The target was a DUF1330 domain-containing protein from Actinomycetospora. Its binding site spanned a helical stretch, neighbouring strands and the loops beside them. The binder was a 117-residue nanobody. All structures and binding outcomes here came from computation, not experiment.

Target sequence: MPYTHLDPRRLHAIDGVPTGEPVTMLNLVRFREQADYGPDSSHEPCSGRTAYLERYVPAFRAIAPTFGGASPVYLGDAHDLLVGPDDERWDLVALMRYPDLPSLQAFLDDERYLREAAPHRVAALADWRFQVTSAR

Starting nanobody: QVQLQESGGGLVQAGGSLRLSCKASGIIFSDYLMTWYRQAPGKERELVALIFSESSTYTVDSVKGRFTISRDNVQNTVYLEMNNLKPEDTAVYYCNAWGIISPDDYWGQGTQVTVSS

Computed backbone of the complex, before any changes:
């Protein structure tokens, strides 16, 4: 099974993040060749990359300010994976900083996010890593 | 006070070229991801191109090879060089600045591009 879904139980069991400090989320993503909205979708067909950049990101950006916003600290194309499983590949690396852990949790739990943004991410991504970090 | 001011729009015949500029004031320009969006009548605003740094850019497939985004951090300006323009490129083009350090999200007022057949 691809790792493309965020488990709400894992989101709310995050431990060890300092109170009141920013949280930076590492994203490793691999796009589907074709976005997969399921058999009954009314969305126009597109690539996973298009679904992510042209549908998910705008929806994400419309909602995030309600929860203090997010900053794109780093955005880069992923190239060769020099150490890892032979069949592991990524397309994009993003570091997104949130004001604090409660803000991140509230954003990712938000009904608008889950209804209007998350479906585009799920449709767009073939694989995903979503790592919580805090600055030293 | 933050301002993003687009310029360089206008009327051009199909196959022609335009260069859009967006000059920023009131920000530390190098601390922002700069993006061009466009909105055609009756359609949703859509991504055209973004630039994180001079070596990190994305351009959407529908304009790839025809449009080039660039930035000048000395002049605090982002550019969109548009070549081989088509009637479907007709839209209001918007400049956007998204903060790398802070989550600021600033928009320009837009500049009209009209491509006649």
């Amino acid at each position: 099974m691809p790792y493309t879904h965020l488990d709400p139980r894992r989101l709310h069991a995050i431990d060890g993040v300092p109170t009141g400090e920013p949280v930076t989320m590492l994203n490793l993503v691999r796009f589907r060749e074709q976005a997969d909205y399921g058999p009954d979708s009314s969305h126009e067909p597109c690539s996973g990359r298009t679904a992510y950049l042209e549908r998910y990101v705008p929806a994400f950006r419309a909602i995030a300010p309600t929860f203090g916003g997010a900053s794109p600290v780093y955005l880069g194309d992923a190239h060769d994976l020099l150490v890892g499983p032979d069949d592991e590949r990524w397309d994009l690396v993003a570091l997104m900083r949130y004001p604090d852990l409660p803000s991140l949790q509230a954003f990712l739990d938000d009904e608008r996010y889950l209804r209007e943004a998350a479906p585009h991410r799920v449709a767009a991504l073939a694989d995903w890593r979503f790592q919580v970090t805090s600055a030293r | 006070q933050v301002q993003l001011q687009e310029s360089g729009g206008g009327l051009v015949q199909a196959g022609g070229s335009l260069r859009l500029s967006c000059k920023a004031s009131g920000i530390i320009f190098s601390d922002y991801l700069m993006t061009w969006y466009r909105q055609a009548p009756g359609k949703e605003r859509e991504l055209v191109a973004l630039i994180f740094s001079e070596s990190s850019t994305y351009t959407v497939d529908s304009v790839k090879g025809r449009f080039t985004i660039s930035r000048d951090n000395v002049q605090n300006t982002v550019y969109l060089e548009m070549n081989n323009l088509k009637p479907e490129d007709t839209a209001v083009y918007y400049c956007n600045a998204w903060g790398i350090i802070s989550p600021d999200d600033y928009w320009g007022q837009g500049t009209q591009v009209t491509v006649s057949s």

Numbering runs sequentially along each chain, not by an antibody scheme, and changes always refer to the binder. Initially, binder W98 in CDR3 lay against target F60, R61, P72 and M96, while binder Y37, N96 and D105 made polar contacts with target R61. CDR2 met target R49 and the V73–L75 strand.

## Round 1

Y58N+N96Y+G99Y was predicted to impair binding severely. Y58 in CDR2 had packed against target R49. In CDR3, N96 had hydrogen-bonded to target R61, and G99 had grazed target S71 and P72. The new tyrosines may have crowded the interface, but the variant had no reliable pose to inspect.

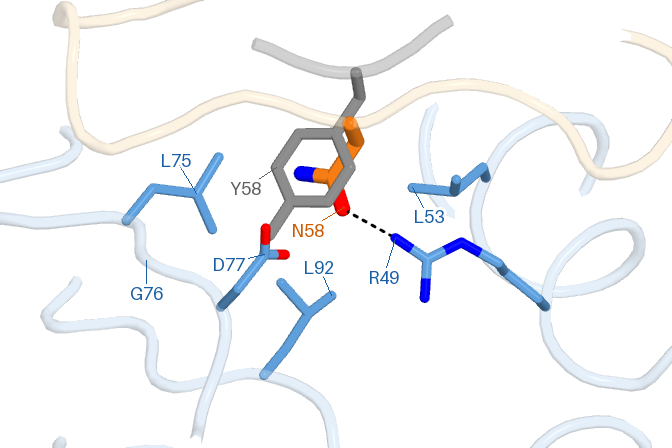
Y58N near target R49, L53 and L75, with the old side chain gray, the new one orange and target residues blue. Only one of the repeated predictions is pictured each time, with dashes for its possible hydrogen bonds; the text follows the consensus of the predictions, so the two can differ.

## Round 2

F52S+Y58N was a poorer predicted binder than the starting design. Both changes swapped CDR2 aromatics for small polar residues. F52 had covered target V73 and Y74, and Y58 had rested on target R49, so lost packing was a plausible cause, although the variant's placement was uncertain.

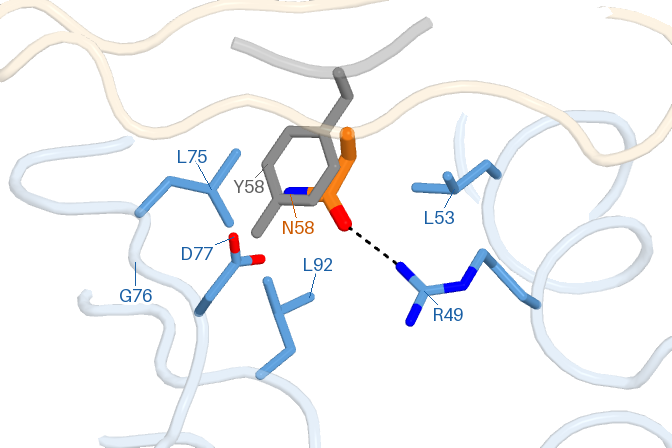
Y58N with target R49, L53, L75 and D77.

## Round 3

Y58I+I101R+P103Y was predicted to be advantageous and became the current lead. I58 packed on hydrophobic target L53 instead of R49, and binder D61 gained a salt bridge to that arginine. In CDR3, R101 only brushed target S71 and R97, losing I101's backbone hydrogen bond to R97.

Y103 kept proline's contacts with target G69 and A70, extended to S71, Y98 and P99, and hydrogen-bonded to the Y98 backbone. A broad ring with a polar tip seemed suited to this surface, though no single change could be credited.

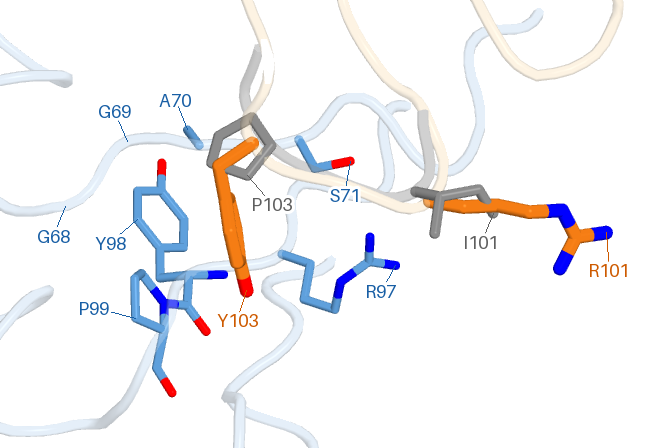
P103Y and I101R beside target G69, A70, S71, R97, Y98 and P99.

## Round 4

With I58V+G99W, the design became a far poorer predicted binder and had no dependable pose. Valine shortened the side chain that had touched target L53. Tryptophan added bulk where G99's backbone now hydrogen-bonded to target S71, which seemed the more disruptive change, though neither was tested alone.

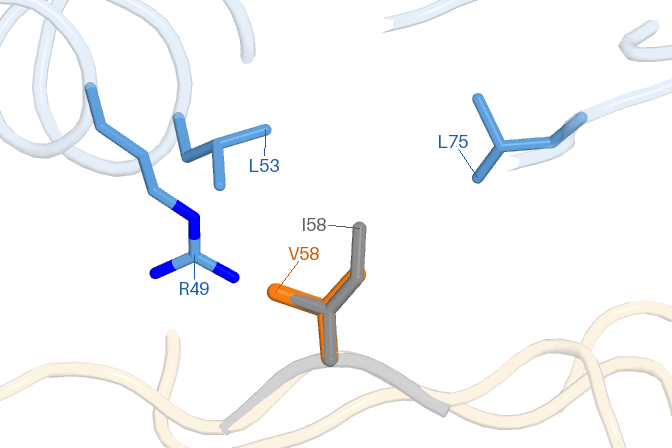
I58V, laid onto the earlier design's pose, with target R49, L53 and L75.

## Round 5

L50D alone was predicted to be highly damaging. L50 in CDR2 had only lightly touched target L75, and aspartate made no lasting contact. Binder K64 also came near the like-charged target R49. So slight a lost contact hardly explained the result; placing a charge beside a hydrophobic patch may have been the greater cost.

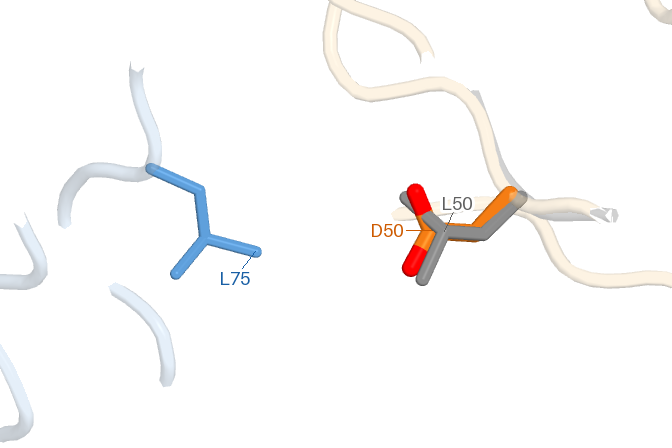
L50D beside target L75.

## Round 6

I28T+I58S+Y103P left a much poorer predicted binder that could not be placed reliably. I28 in CDR1 had made no stable target contact. The other changes removed the isoleucine on target L53 and the tyrosine spanning target G69–S71, Y98 and P99, probably weakening separate parts of the interface together.

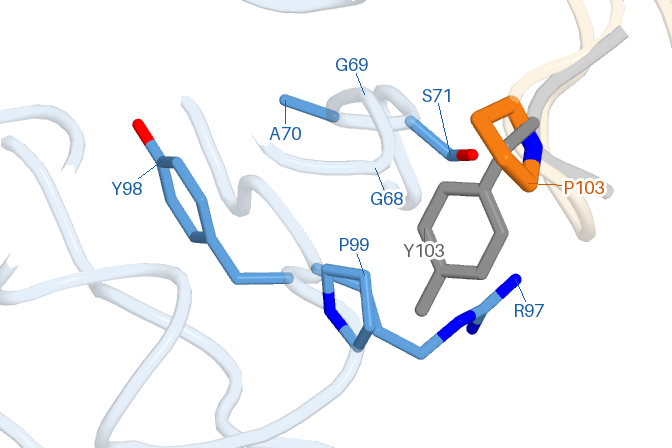
Y103P with target G69, A70, S71, Y98 and P99.

## Round 7

Predicted binding was greatly impaired by F52L+Y103A. Leucine retained F52's packing on target P72 and V73 but no longer reached Y74 or L75. Alanine lost the tyrosine's contacts and merely grazed target P65. The backbone hydrogen bonds from binder G99 and I100 to target S71 also vanished, suggesting that one or both rings helped hold CDR3 in place.

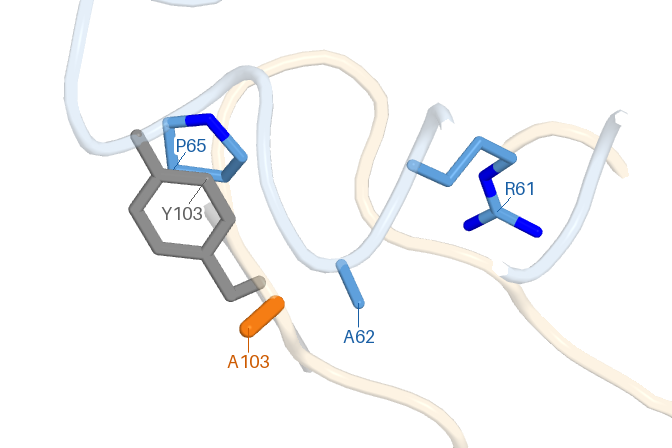
Y103A, with the old binder laid onto the new pose, near target R61, A62 and P65.

## Round 8

L33Y+S56L+N96L was predicted to be severely damaging. L33 in CDR1 had packed on target P72, S56 in CDR2 had hydrogen-bonded to the target L75 backbone, and N96 had bonded to target R61. Leucine side chains cannot form such bonds, a possible explanation, but no credible pose emerged.

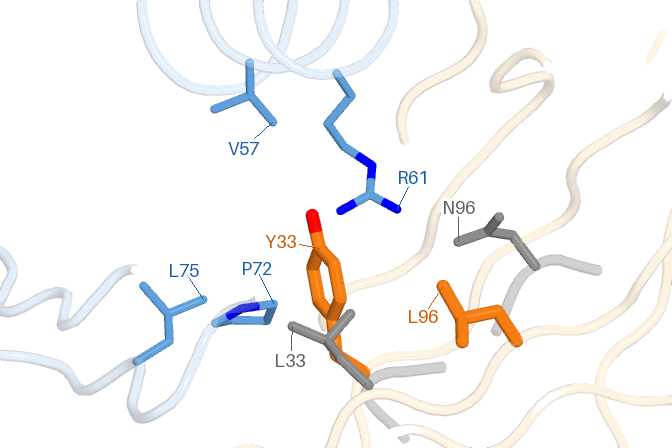
L33Y and N96L with target V57, R61, P72 and L75.

## Round 9

L33Y+F52N was predicted to impair binding. Y33 kept the target P72 contact and added packing and a hydrogen bond at L75. However, N52 only skimmed L75, where phenylalanine had covered target P72–L75. Binder S56 lost its hydrogen bond, and binder W98 left target F60. The tyrosine's gains apparently could not offset these losses.

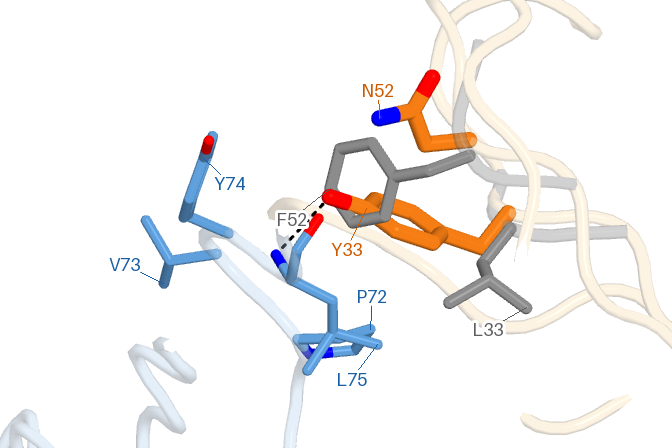
L33Y and F52N along target P72, V73, Y74 and L75.

## Round 10

I100G gave a better predicted binder, which replaced the current lead. This CDR3 position lost its packing on target P72 but kept its backbone hydrogen bonds to target S71 and R97. Binder Y103 gained packing on R97, while binder S102 lost its backbone bond to S71. The backbone seemed to matter most here, and glycine's flexibility may have let the loop settle more comfortably.

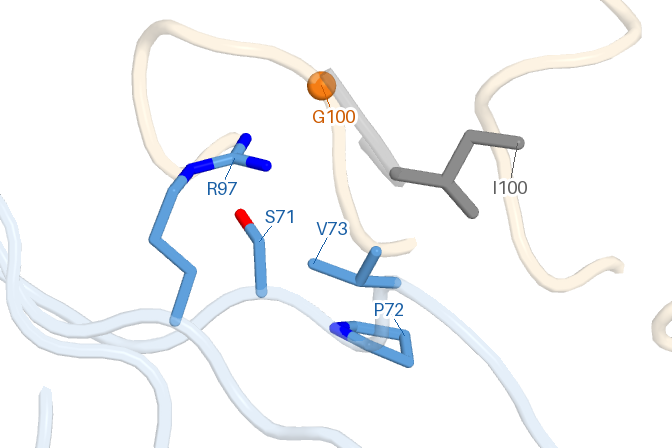
I100G with target S71, P72, V73 and R97.

## Round 11

D31L+S56R+T59V was predicted to be very damaging and yielded no trustworthy pose. D31 in CDR1 had just touched target P72, and T59 in CDR2 had just touched target R49. The clearest suspect was the replacement of S56, hydrogen-bonded to the target L75 backbone, with a long, charged arginine, but its effect was not isolated.

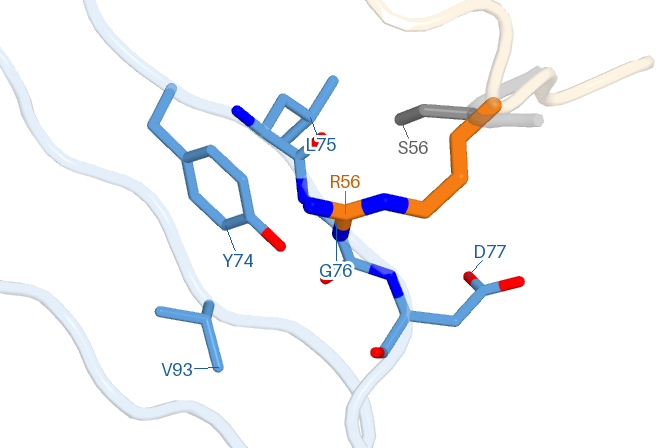
S56R, laid onto the earlier design's pose, near target Y74, L75, G76 and D77.

## Round 12

T35I+T57P was predicted to improve binding and was carried forward as the current lead. Neither threonine had held a steady target contact. I35 in CDR1 only grazed target R61, and P57 in CDR2 only grazed target D77.

Nearby, binder L33 gained packing on target L75, binder I58 moved from target L53 to L75, and binder D61 added a hydrogen bond to target S47. The benefit was probably indirect, perhaps through proline stiffening CDR2 or isoleucine adjusting the binder's own packing.

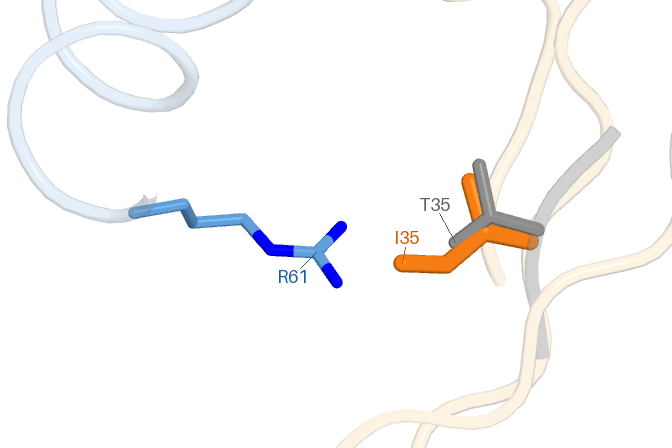
T35I beside target R61.

## Round 13

The CDR3 combination R101L+Y103R+D105N produced a far poorer predicted binder. Position 101 still barely reached target R97. R103 packed on target A70, S71 and P99 and hydrogen-bonded to the G68 backbone, but lost tyrosine's contacts with G69, R97 and Y98. N105 reduced the salt bridge with target R61 to a hydrogen bond, and binder G99 lost its bond to target S71. Reduced aromatic coverage and lost charge pairing could both have contributed.

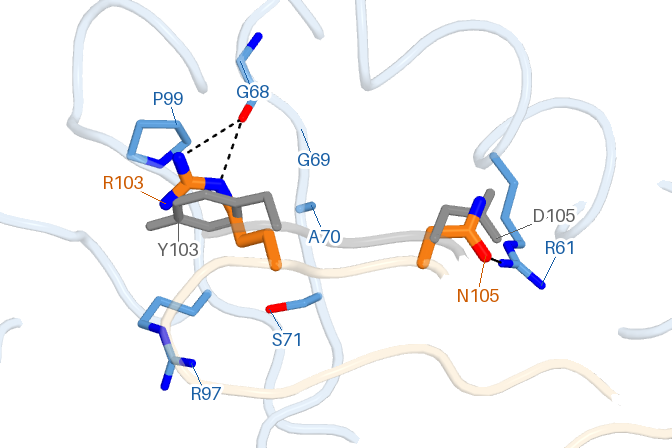
Y103R and D105N with target R61, G68, A70, S71, R97 and P99.

## Round 14

L50R+S56G+T59N, all in CDR2, was predicted to impair binding drastically, leaving the pose unresolved. In the current lead, L50 packed on target L75, S56 bonded to that residue's backbone, and T59's backbone bonded to target R49. As in round 5, a charge at position 50 probably suited its hydrophobic surroundings poorly, and glycine also removed the serine hydroxyl.

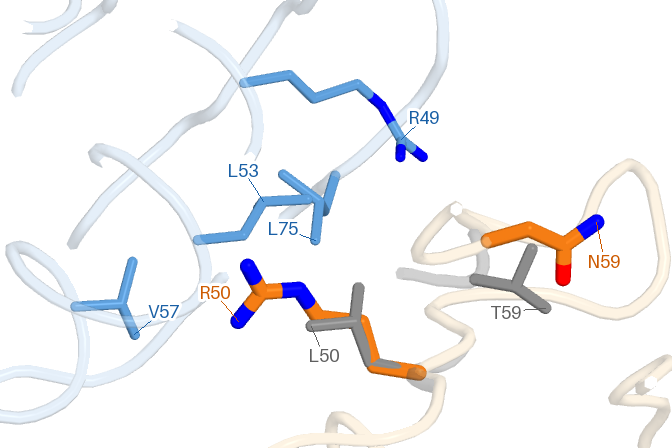
L50R and T59N, laid onto the earlier design's pose, with target R49, L53, V57 and L75.

## Round 15

T59S+N96K+G99S was a much poorer predicted binder, with no convincing pose. T59 and G99 had bonded through their backbones to target R49 and S71, respectively. Lysine put a positive charge where N96 had hydrogen-bonded to target R61, making repulsion plausible. Even serine might also have disturbed the loop at position 99.

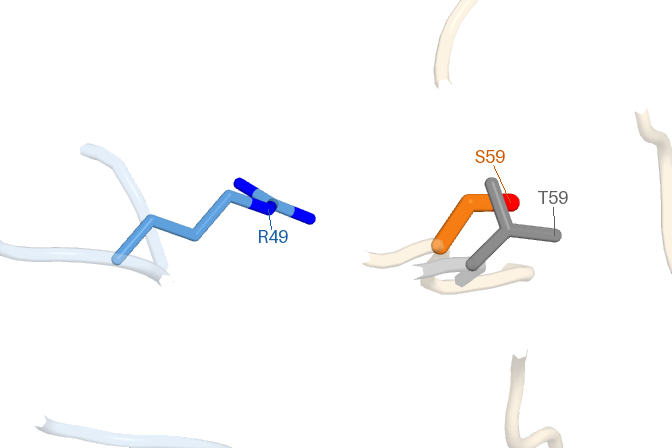
T59S beside target R49.

## The resulting design

The best design came from round 12 and carried T35I+T57P+Y58I+I100G+I101R+P103Y. It was a far better predicted binder than the start, with a confidently modelled interface.

Final nanobody: QVQLQESGGGLVQAGGSLRLSCKASGIIFSDYLMIWYRQAPGKERELVALIFSESSPITVDSVKGRFTISRDNVQNTVYLEMNNLKPEDTAVYYCNAWGGRSYDDYWGQGTQVTVSS

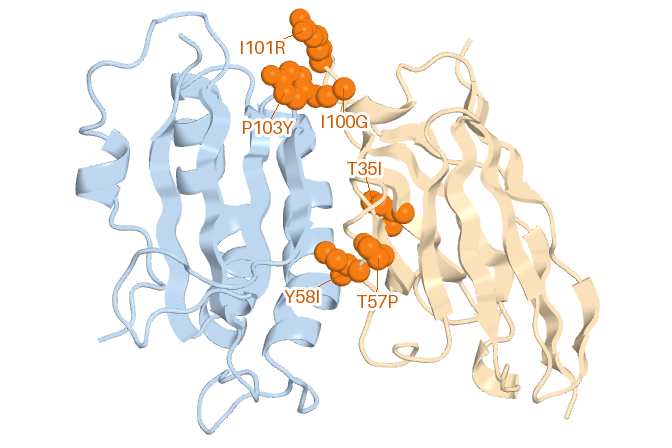
The whole final complex, with the target pale blue, the binder pale orange and side chains that differ from the start as orange spheres.

## What the target wants

The predictions favored hydrophobic cover for the target's P72–L75 stretch, supplied by binder L33, L50, F52 and I58, with a small hydroxyl at binder 56 bonding to the L75 backbone. In CDR3, they favored large aromatics: W98 against target F60, R61, P72 and M96, and Y103 across target G69–S71 and R97–P99. Between these rings, binder G99 and G100 bonded to the target through their backbones.

The target's arginines were matched by acidic or polar partners: binder Y37, N96 and D105 for R61, and binder D61 and the T59 backbone for R49. Binder I35 and P57 accompanied a predicted gain despite little direct contact.

The predictions argued against charge at binder 50, smaller residues at 52, any side chain at 99, and replacing S56, N96 or Y103 in the improved design. Only L50D and I100G were tested alone, so the other preferences remained inferences from combined changes and modelled contacts.